The target is the cyanovirin-N homolog from Tuber borchii.

Target sequence: MSYADSSRNAVLTNGGRTLRAECRNADGNWVTSELDLDTCIGNPNGFLGWGMQNFSHSSEDIKLEEGGRKLTCRPKTVDGGFRERQGIDLNRIQNVNGRLVFQ

Starting minibinder sequence: DELEKLSDEEIKEIAEKHAEEIFEIVKKEYPDAKLAKYTVQVMKNGFLVALKIAPDAFIMINSIKGDEIDFTVFFEDKKGDSKQLEIKLKQ

Modelled complex:
Amino acid sequence: MSYADSSRNAVLTNGGRTLRAECRNADGNWVTSELDLDTCIGNPNGFLGWGMQNFSHSSEDIKLEEGGRKLTCRPKTVDGGFRERQGIDLNRIQNVNGRLVFQ
Amino acid sequence: DELEKLSDEEIKEIAEKHAEEIFEIVKKEYPDAKLAKYTVQVMKNGFLVALKIAPDAFIMINSIKGDEIDFTVFFEDKKGDSKQLEIKLKQ
């Protein structure tokens, strides 16, 4: 399950660190919501990981793919290189009554 | 939490001791996981301690409480999607 099941027009802002979407709330209305992905995604040695922070500080070419369901980028490794393009399924982001939340 | 009392080398030894068991659990849950080699890293006070790169996985120790060790393993599937699994093991 993903926020994308009940949201539309998902985009990345702020250089790729912020997810913005129109989320359907409990009343059936579309509400614009944002989530700073640096609060919930990190870069453990060239992977993308949930429950960590600041992935955008060490990642290049941050994109939203598959209709908003996947975040991709080129994360830096601890030795200073870049890992091949990594994706992470945004299934830990939910639409809770019109608000994007990490769960 | 006993993790903060350990040296980087002690932390690496703990992860290496459990690595085979961890990877068997990961392969059972994610048969497509790319798991040839791993890197152990420690998160202390918001810093990772850099270790020699193992390209296929990254094992993180979250906490040590008595005989229980809490790990997170970061890896990728065949599509290049990052995955993670939290695993609790006994020392």

Nothing here has been measured in the laboratory: the structures and all effects on binding are a model's predictions.

The first mutant of the binder combines Asp56Val, Gly80Asn and Ser82Asn, and predicted affinity rises. Positions 80 and 82 lie on the binder's fifth strand, which pairs backbone to backbone with target Gly87. Gly80 offers only that pairing. Asn80 keeps it, and its amide adds hydrogen bonds to target Glu84, Gln86 and the Arg85 backbone. Asn82 preserves the serine's hydrogen bonds to target Gln86 and the Leu48 backbone while also resting against target Phe47. On the third strand, Val56 only grazes that ring, as the aspartate did. Elsewhere, binder Glu76 gains a salt bridge to target Arg83. The asparagines plausibly explain the gain, since amides can both donate and accept hydrogen bonds along a strand edge, but no substitution is tested alone. All three are carried into the template, the best design so far, on which each new mutant is built.

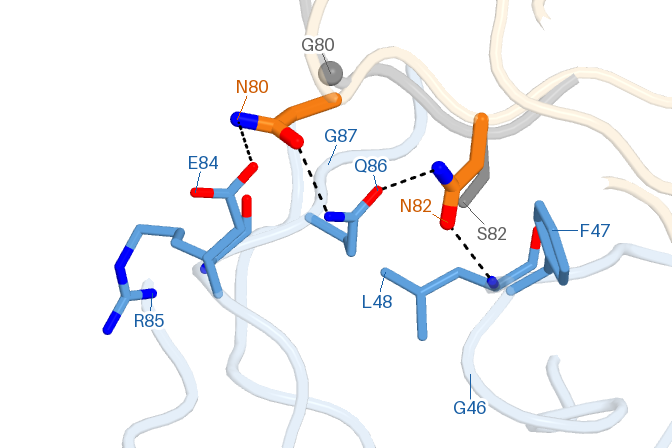
Ser82Asn and Gly80Asn beside target Phe47, Leu48 and Glu84 to Gly87, with old side chains in gray, new ones in orange and target residues in blue. The close-ups each come from a single predicted structure, whose polar contacts are dashed; the discussion ignores those that don't recur across predictions.

Phe47Ser, Lys52Thr and Pro55Thr together probably make the binder less likely to bind, by the model. The binder's own position 47, on the second strand, has no lasting contact with either side chain, and Thr52, in a loop, merely brushes target Asn45. Pro55 on the third strand sits against target Phe47 and Arg83, whereas threonine hardly reaches them. Binder Asn80 also loses its hydrogen bond to the target's Arg85 backbone. Looser packing without the proline ring may be the cause, and the template is unchanged.

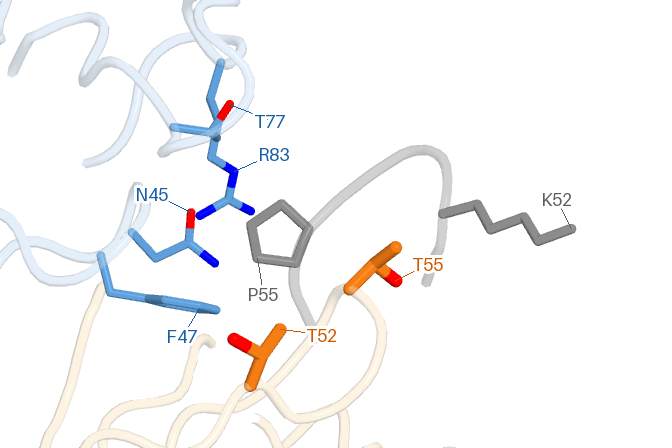
Pro55Thr and Lys52Thr with target Asn45, Phe47, Thr77 and Arg83.

With Glu9Lys, Lys52Thr and Ile59Val, predicted affinity stays about level. These binder positions, in the first helix, a loop and the third strand respectively, make no sustained contact with the target before or after, which fits a neutral result. The substitutions are not kept.

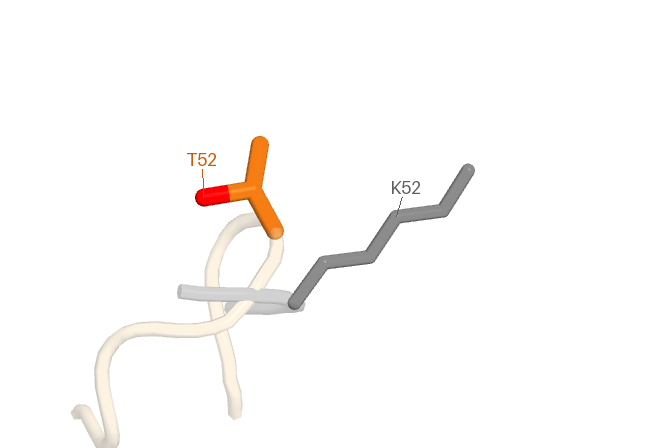
Lys52Thr, with no target residue near enough to be drawn.

The combination of Ala57Phe, Phe74Gly and Asp81Asn is expected to hurt. Phe74, on the binder's fourth strand, covers a largely nonpolar patch formed by target Pro44, Phe47, Gly49 and Met52. Glycine leaves only a glancing contact with target Phe47, and the new ring at binder position 57 engages that residue no more than alanine did. On the fifth strand, Asn81 trades a salt bridge with target Lys70 for a hydrogen bond. Both the uncovered patch and the lost charge pair could contribute, and new packing by binder Met43 and Phe47 apparently fails to compensate. The template stands.

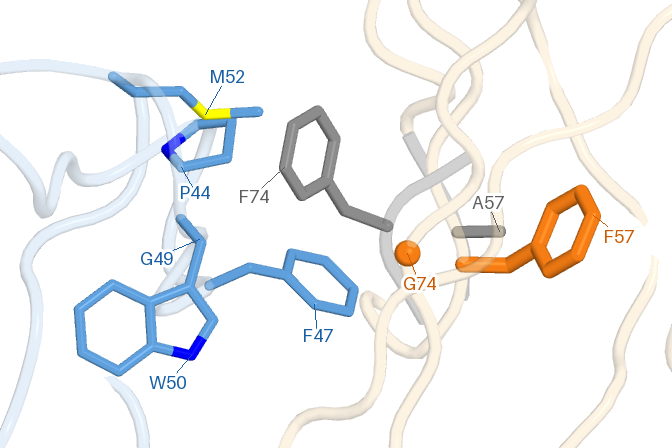
Phe74Gly and Ala57Phe with target Pro44, Phe47, Gly49, Trp50 and Met52.

Pro55Leu, Lys79Arg and Asn80Glu come next, and predicted affinity falls sharply. The model cannot place this mutant reliably, so only the old contacts can guide us. In the template, Pro55 leans on target Phe47 and Arg83, loop residue Lys79 has no regular partner, and Asn80 hydrogen bonds to target Glu84, Gln86 and the Arg85 backbone. Glutamate cannot donate hydrogen bonds as the amide does, and it would bring a negative charge close to target Glu84. That is a reasonable suspect, although losing the proline may matter too. The mutant is discarded.

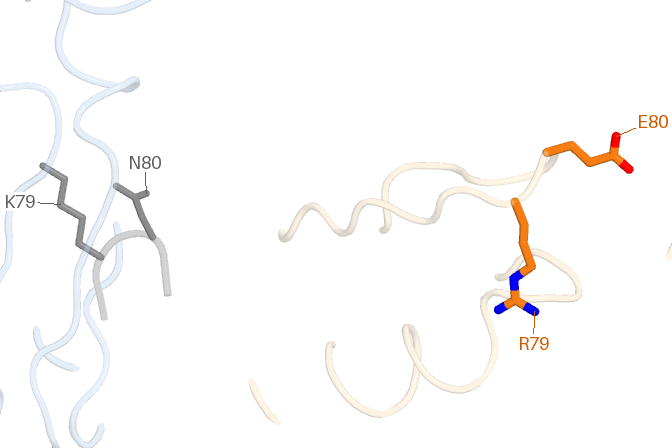
Asn80Glu and Lys79Arg, with the old binder laid onto the new pose and no target residue close enough to be drawn.

A mutant carrying Met43Val, Ala57Leu and Asn82Met is far less likely to bind, by the model, and is set aside. No trustworthy arrangement of the complex emerges. Met43, on the template's first strand, touches target Val78, while Ala57 only skims target Phe47. Asn82 appears to have the most to lose, because methionine cannot reproduce the hydrogen bonding of an amide beside target Leu48 and Gln86. Its effect cannot be separated from those of the other two substitutions.

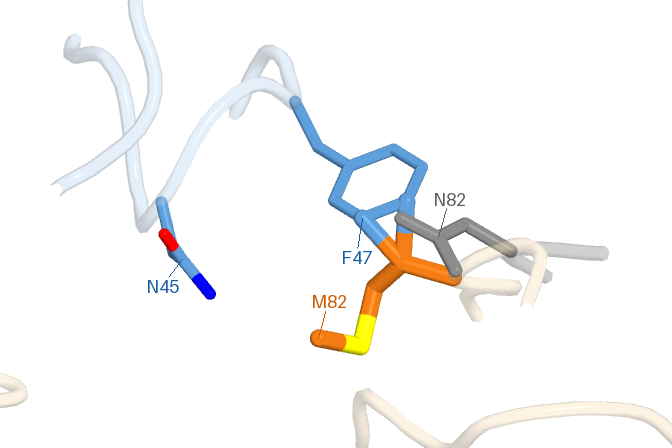
Asn82Met near target Asn45 and Phe47, with the old binder superimposed on the new pose.

Met43Leu, Phe75Gln and Asn80Gly are together predicted to diminish binding. Leu43 meets target Val78 just as methionine does, and position 75 on the fourth strand remains at the fringe of target Phe47. The clearest change is at binder position 80, where glycine retains the backbone pairing with target Gly87 but gives up the hydrogen bonds to Glu84, Arg85 and Gln86. In addition, binder Asn82 stops packing against target Leu48, and binder Lys79 comes near the like charge of target Lys70. The result supports a role for the Asn80 side chain without isolating it, and the template is retained.

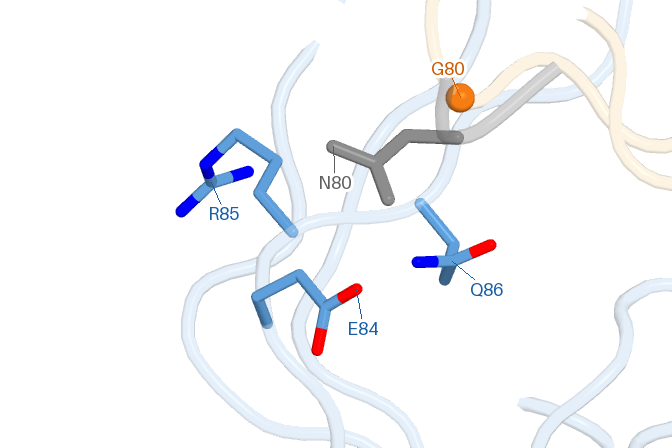
Asn80Gly with target Glu84, Arg85 and Gln86.

The set Leu48Pro, Val56Asp and Glu76Gln is predicted to be harmless, with no real gain either. On the binder's second strand, Pro48 loses the leucine's contact with target Asn45. Gln76, on the fourth strand, replaces the salt bridge to target Arg83 with a hydrogen bond and lies against target Phe47, so a neutral polar group seems adequate here. Restoring Asp56 leaves the same faint contact with that ring, which suggests that valine was not the main source of the first mutant's gain. None of the three is adopted.

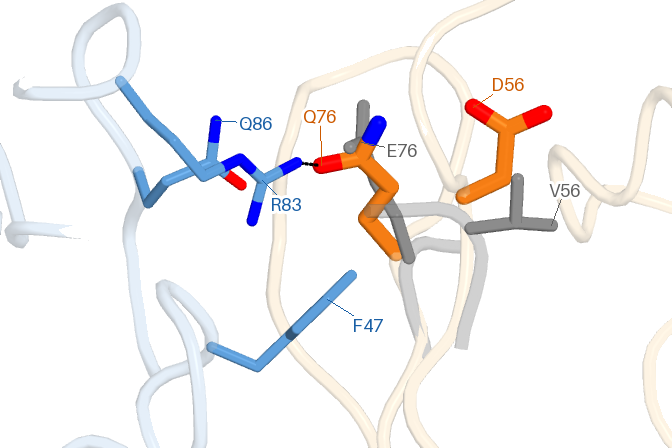
Glu76Gln and Val56Asp with target Phe47, Arg83 and Gln86.

Val40Ile, Val49Ile and Ile53Asp are jointly predicted to boost binding. Positions 40 and 49, on the binder's first and second strands, have no persistent target contact with either side chain. Asp53, in a loop, ends up near target Asp79, a pairing of like charges that would ordinarily be unfavorable. The contacts do not explain this improvement. All three substitutions enter the template.

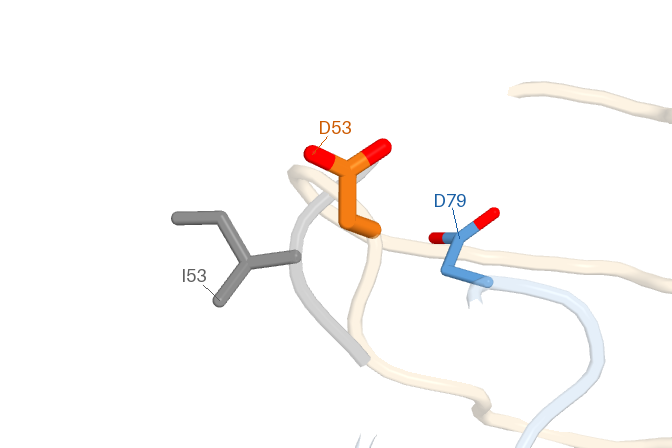
Ile53Asp with target Asp79.

On this template, Phe58Asn, Phe75Ile and Glu76Tyr are predicted to be very harmful, and they are dropped. The model finds no dependable binding position for the mutant. Phe58, on the template's third strand, lies against target Pro44, Asn45 and Phe47, and a small polar asparagine would be a poor replacement for that broad nonpolar face. Tyrosine at 76 removes the charge that pairs with target Arg83 and adds bulk, while Phe75 has little contact to lose. Either Phe58Asn or Glu76Tyr could account for much of the decline.

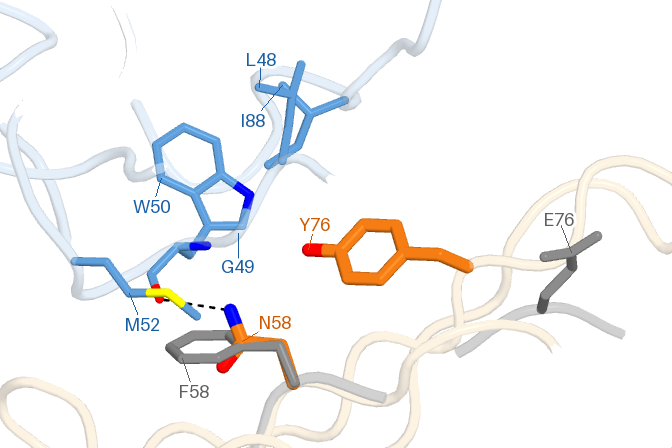
Phe58Asn and Glu76Tyr near target Leu48, Gly49, Trp50, Met52 and Ile88, with the old binder laid onto the new pose.

When Pro55Gly is paired with Asn82Leu, predicted affinity falls steeply. The mutant's placement is too uncertain for new contacts to be read. In the template, Pro55 nestles against target Phe47, Thr77 and Arg83, and glycine would remove that ring and loosen the backbone. Leucine is close to asparagine in size, but its side chain offers no hydrogen bonds to target Gln86 or the Leu48 backbone. Both losses may count, and neither substitution is kept.

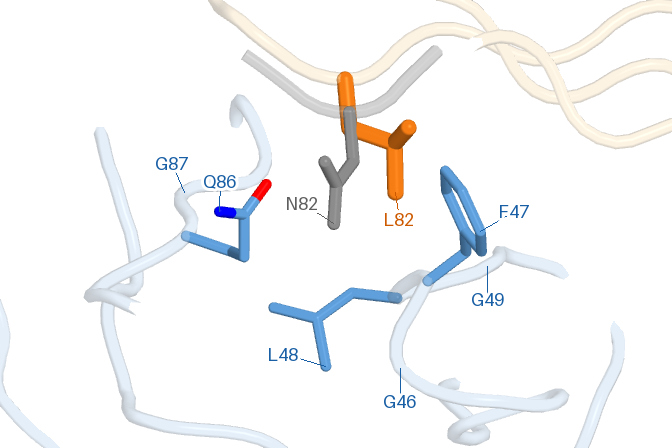
Asn82Leu with target Gly46 to Gly49, Gln86 and Gly87.

Phe74Tyr with Glu76Trp is expected to hurt badly. Again the model settles on no convincing complex. Tyrosine would bring a hydroxyl to the patch of target Pro44, Phe47, Gly49 and Met52, where it might lack room or a partner. Tryptophan would put a large ring in place of the glutamate that pairs with target Arg83. Both mutants with an aromatic residue at binder position 76 fare poorly while the one with glutamine holds level, so bulk may matter more than charge there, though each carries other changes. The template stays as it is.

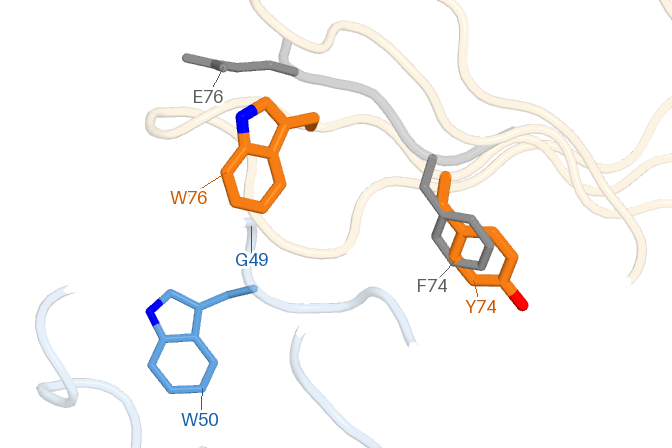
Glu76Trp and Phe74Tyr near target Gly49 and Trp50, with the old binder overlaid on the new pose.

Met43Thr, Asn82Ile and Gln84Leu are predicted to diminish binding greatly. With no reliable structure for this mutant, we again reason from the template. Gln84, on the fifth strand, lies along target Gly49 and Trp50 and hydrogen bonds to the Trp50 backbone, much as Asn82 does to the backbone of target Leu48. Hydrocarbon side chains at both positions could leave those backbone groups without partners, and the shorter Thr43 might not reach target Val78. This mutant is not carried forward.

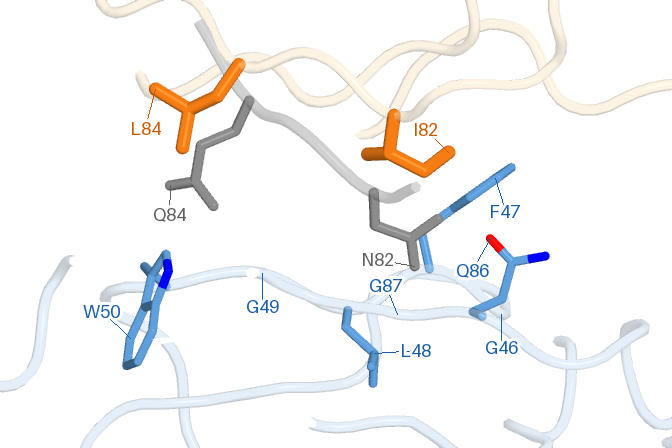
Asn82Ile and Gln84Leu with target Gly46 to Trp50, Gln86 and Gly87.

Glu9Lys and Leu51Ser give a mutant that is more likely to bind, by the model. Neither position, in the binder's first helix and second strand respectively, keeps contact with the target before or after, so the interface offers no explanation. Glu9Lys appeared earlier in a neutral mutant, but with different companions and on a different template, so the credit cannot simply go to Leu51Ser. Both substitutions are kept.

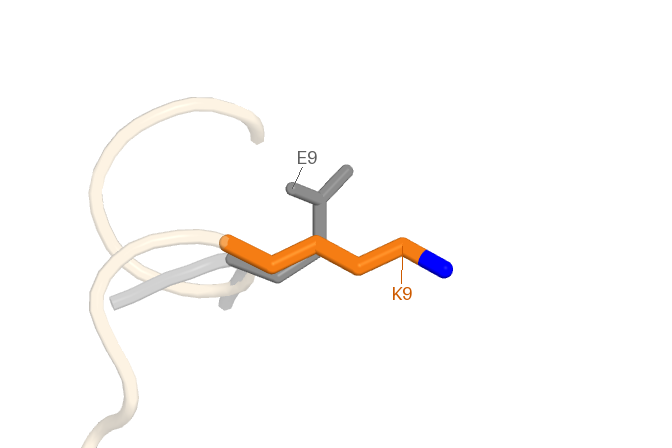
Glu9Lys, with no target residue within drawing range.

This last mutant is the best design overall, with a confidently modelled interface and predicted binding far better than that of the start. It carries Glu9Lys, Val40Ile, Val49Ile, Leu51Ser, Ile53Asp, Asp56Val, Gly80Asn and Ser82Asn.

Final sequence: DELEKLSDKEIKEIAEKHAEEIFEIVKKEYPDAKLAKYTIQVMKNGFLIASKDAPVAFIMINSIKGDEIDFTVFFEDKKNDNKQLEIKLKQ

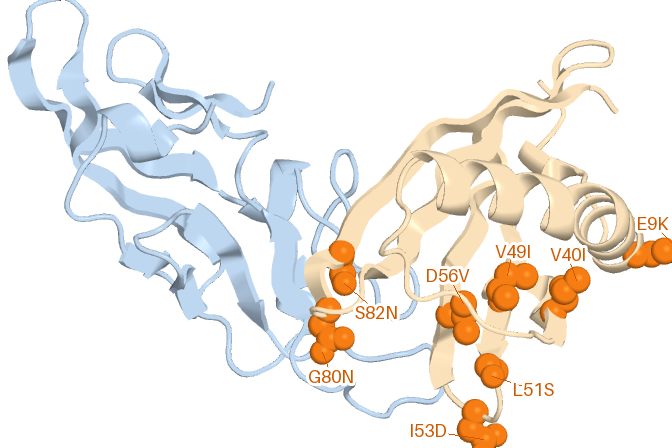
The whole final complex, with the target in pale blue, the binder in pale orange and side chains that differ from the start as orange spheres.

For this target, the predictions favor a binder strand that pairs with target Gly87 and presents amide side chains: Asn80 toward target Glu84 and Gln86, Asn82 toward target Gln86 and the Leu48 backbone, and Gln84 toward the target's Trp50 backbone. Alongside it they favor nonpolar rings, with binder Pro55, Phe58 and Phe74 gathered around target Phe47 and the phenylalanines also covering target Pro44. Binder Met43 adds packing against target Val78. Salt bridges join binder Lys34 to target Glu84, binder Asp81 to target Lys70 and binder Glu76 to target Arg83, although glutamine appears acceptable at 76.

The predictions disfavor mutants with a hydrophobic residue at binder position 82 or 84, glycine or glutamate at 80, an aromatic residue at 76, or the tested replacements of Pro55, Phe58 and Phe74. Each of these warnings is inferred from substitutions made in groups. With the interface residues preserved, the predictions also favor some changes away from the main contacts, for reasons the contacts do not reveal.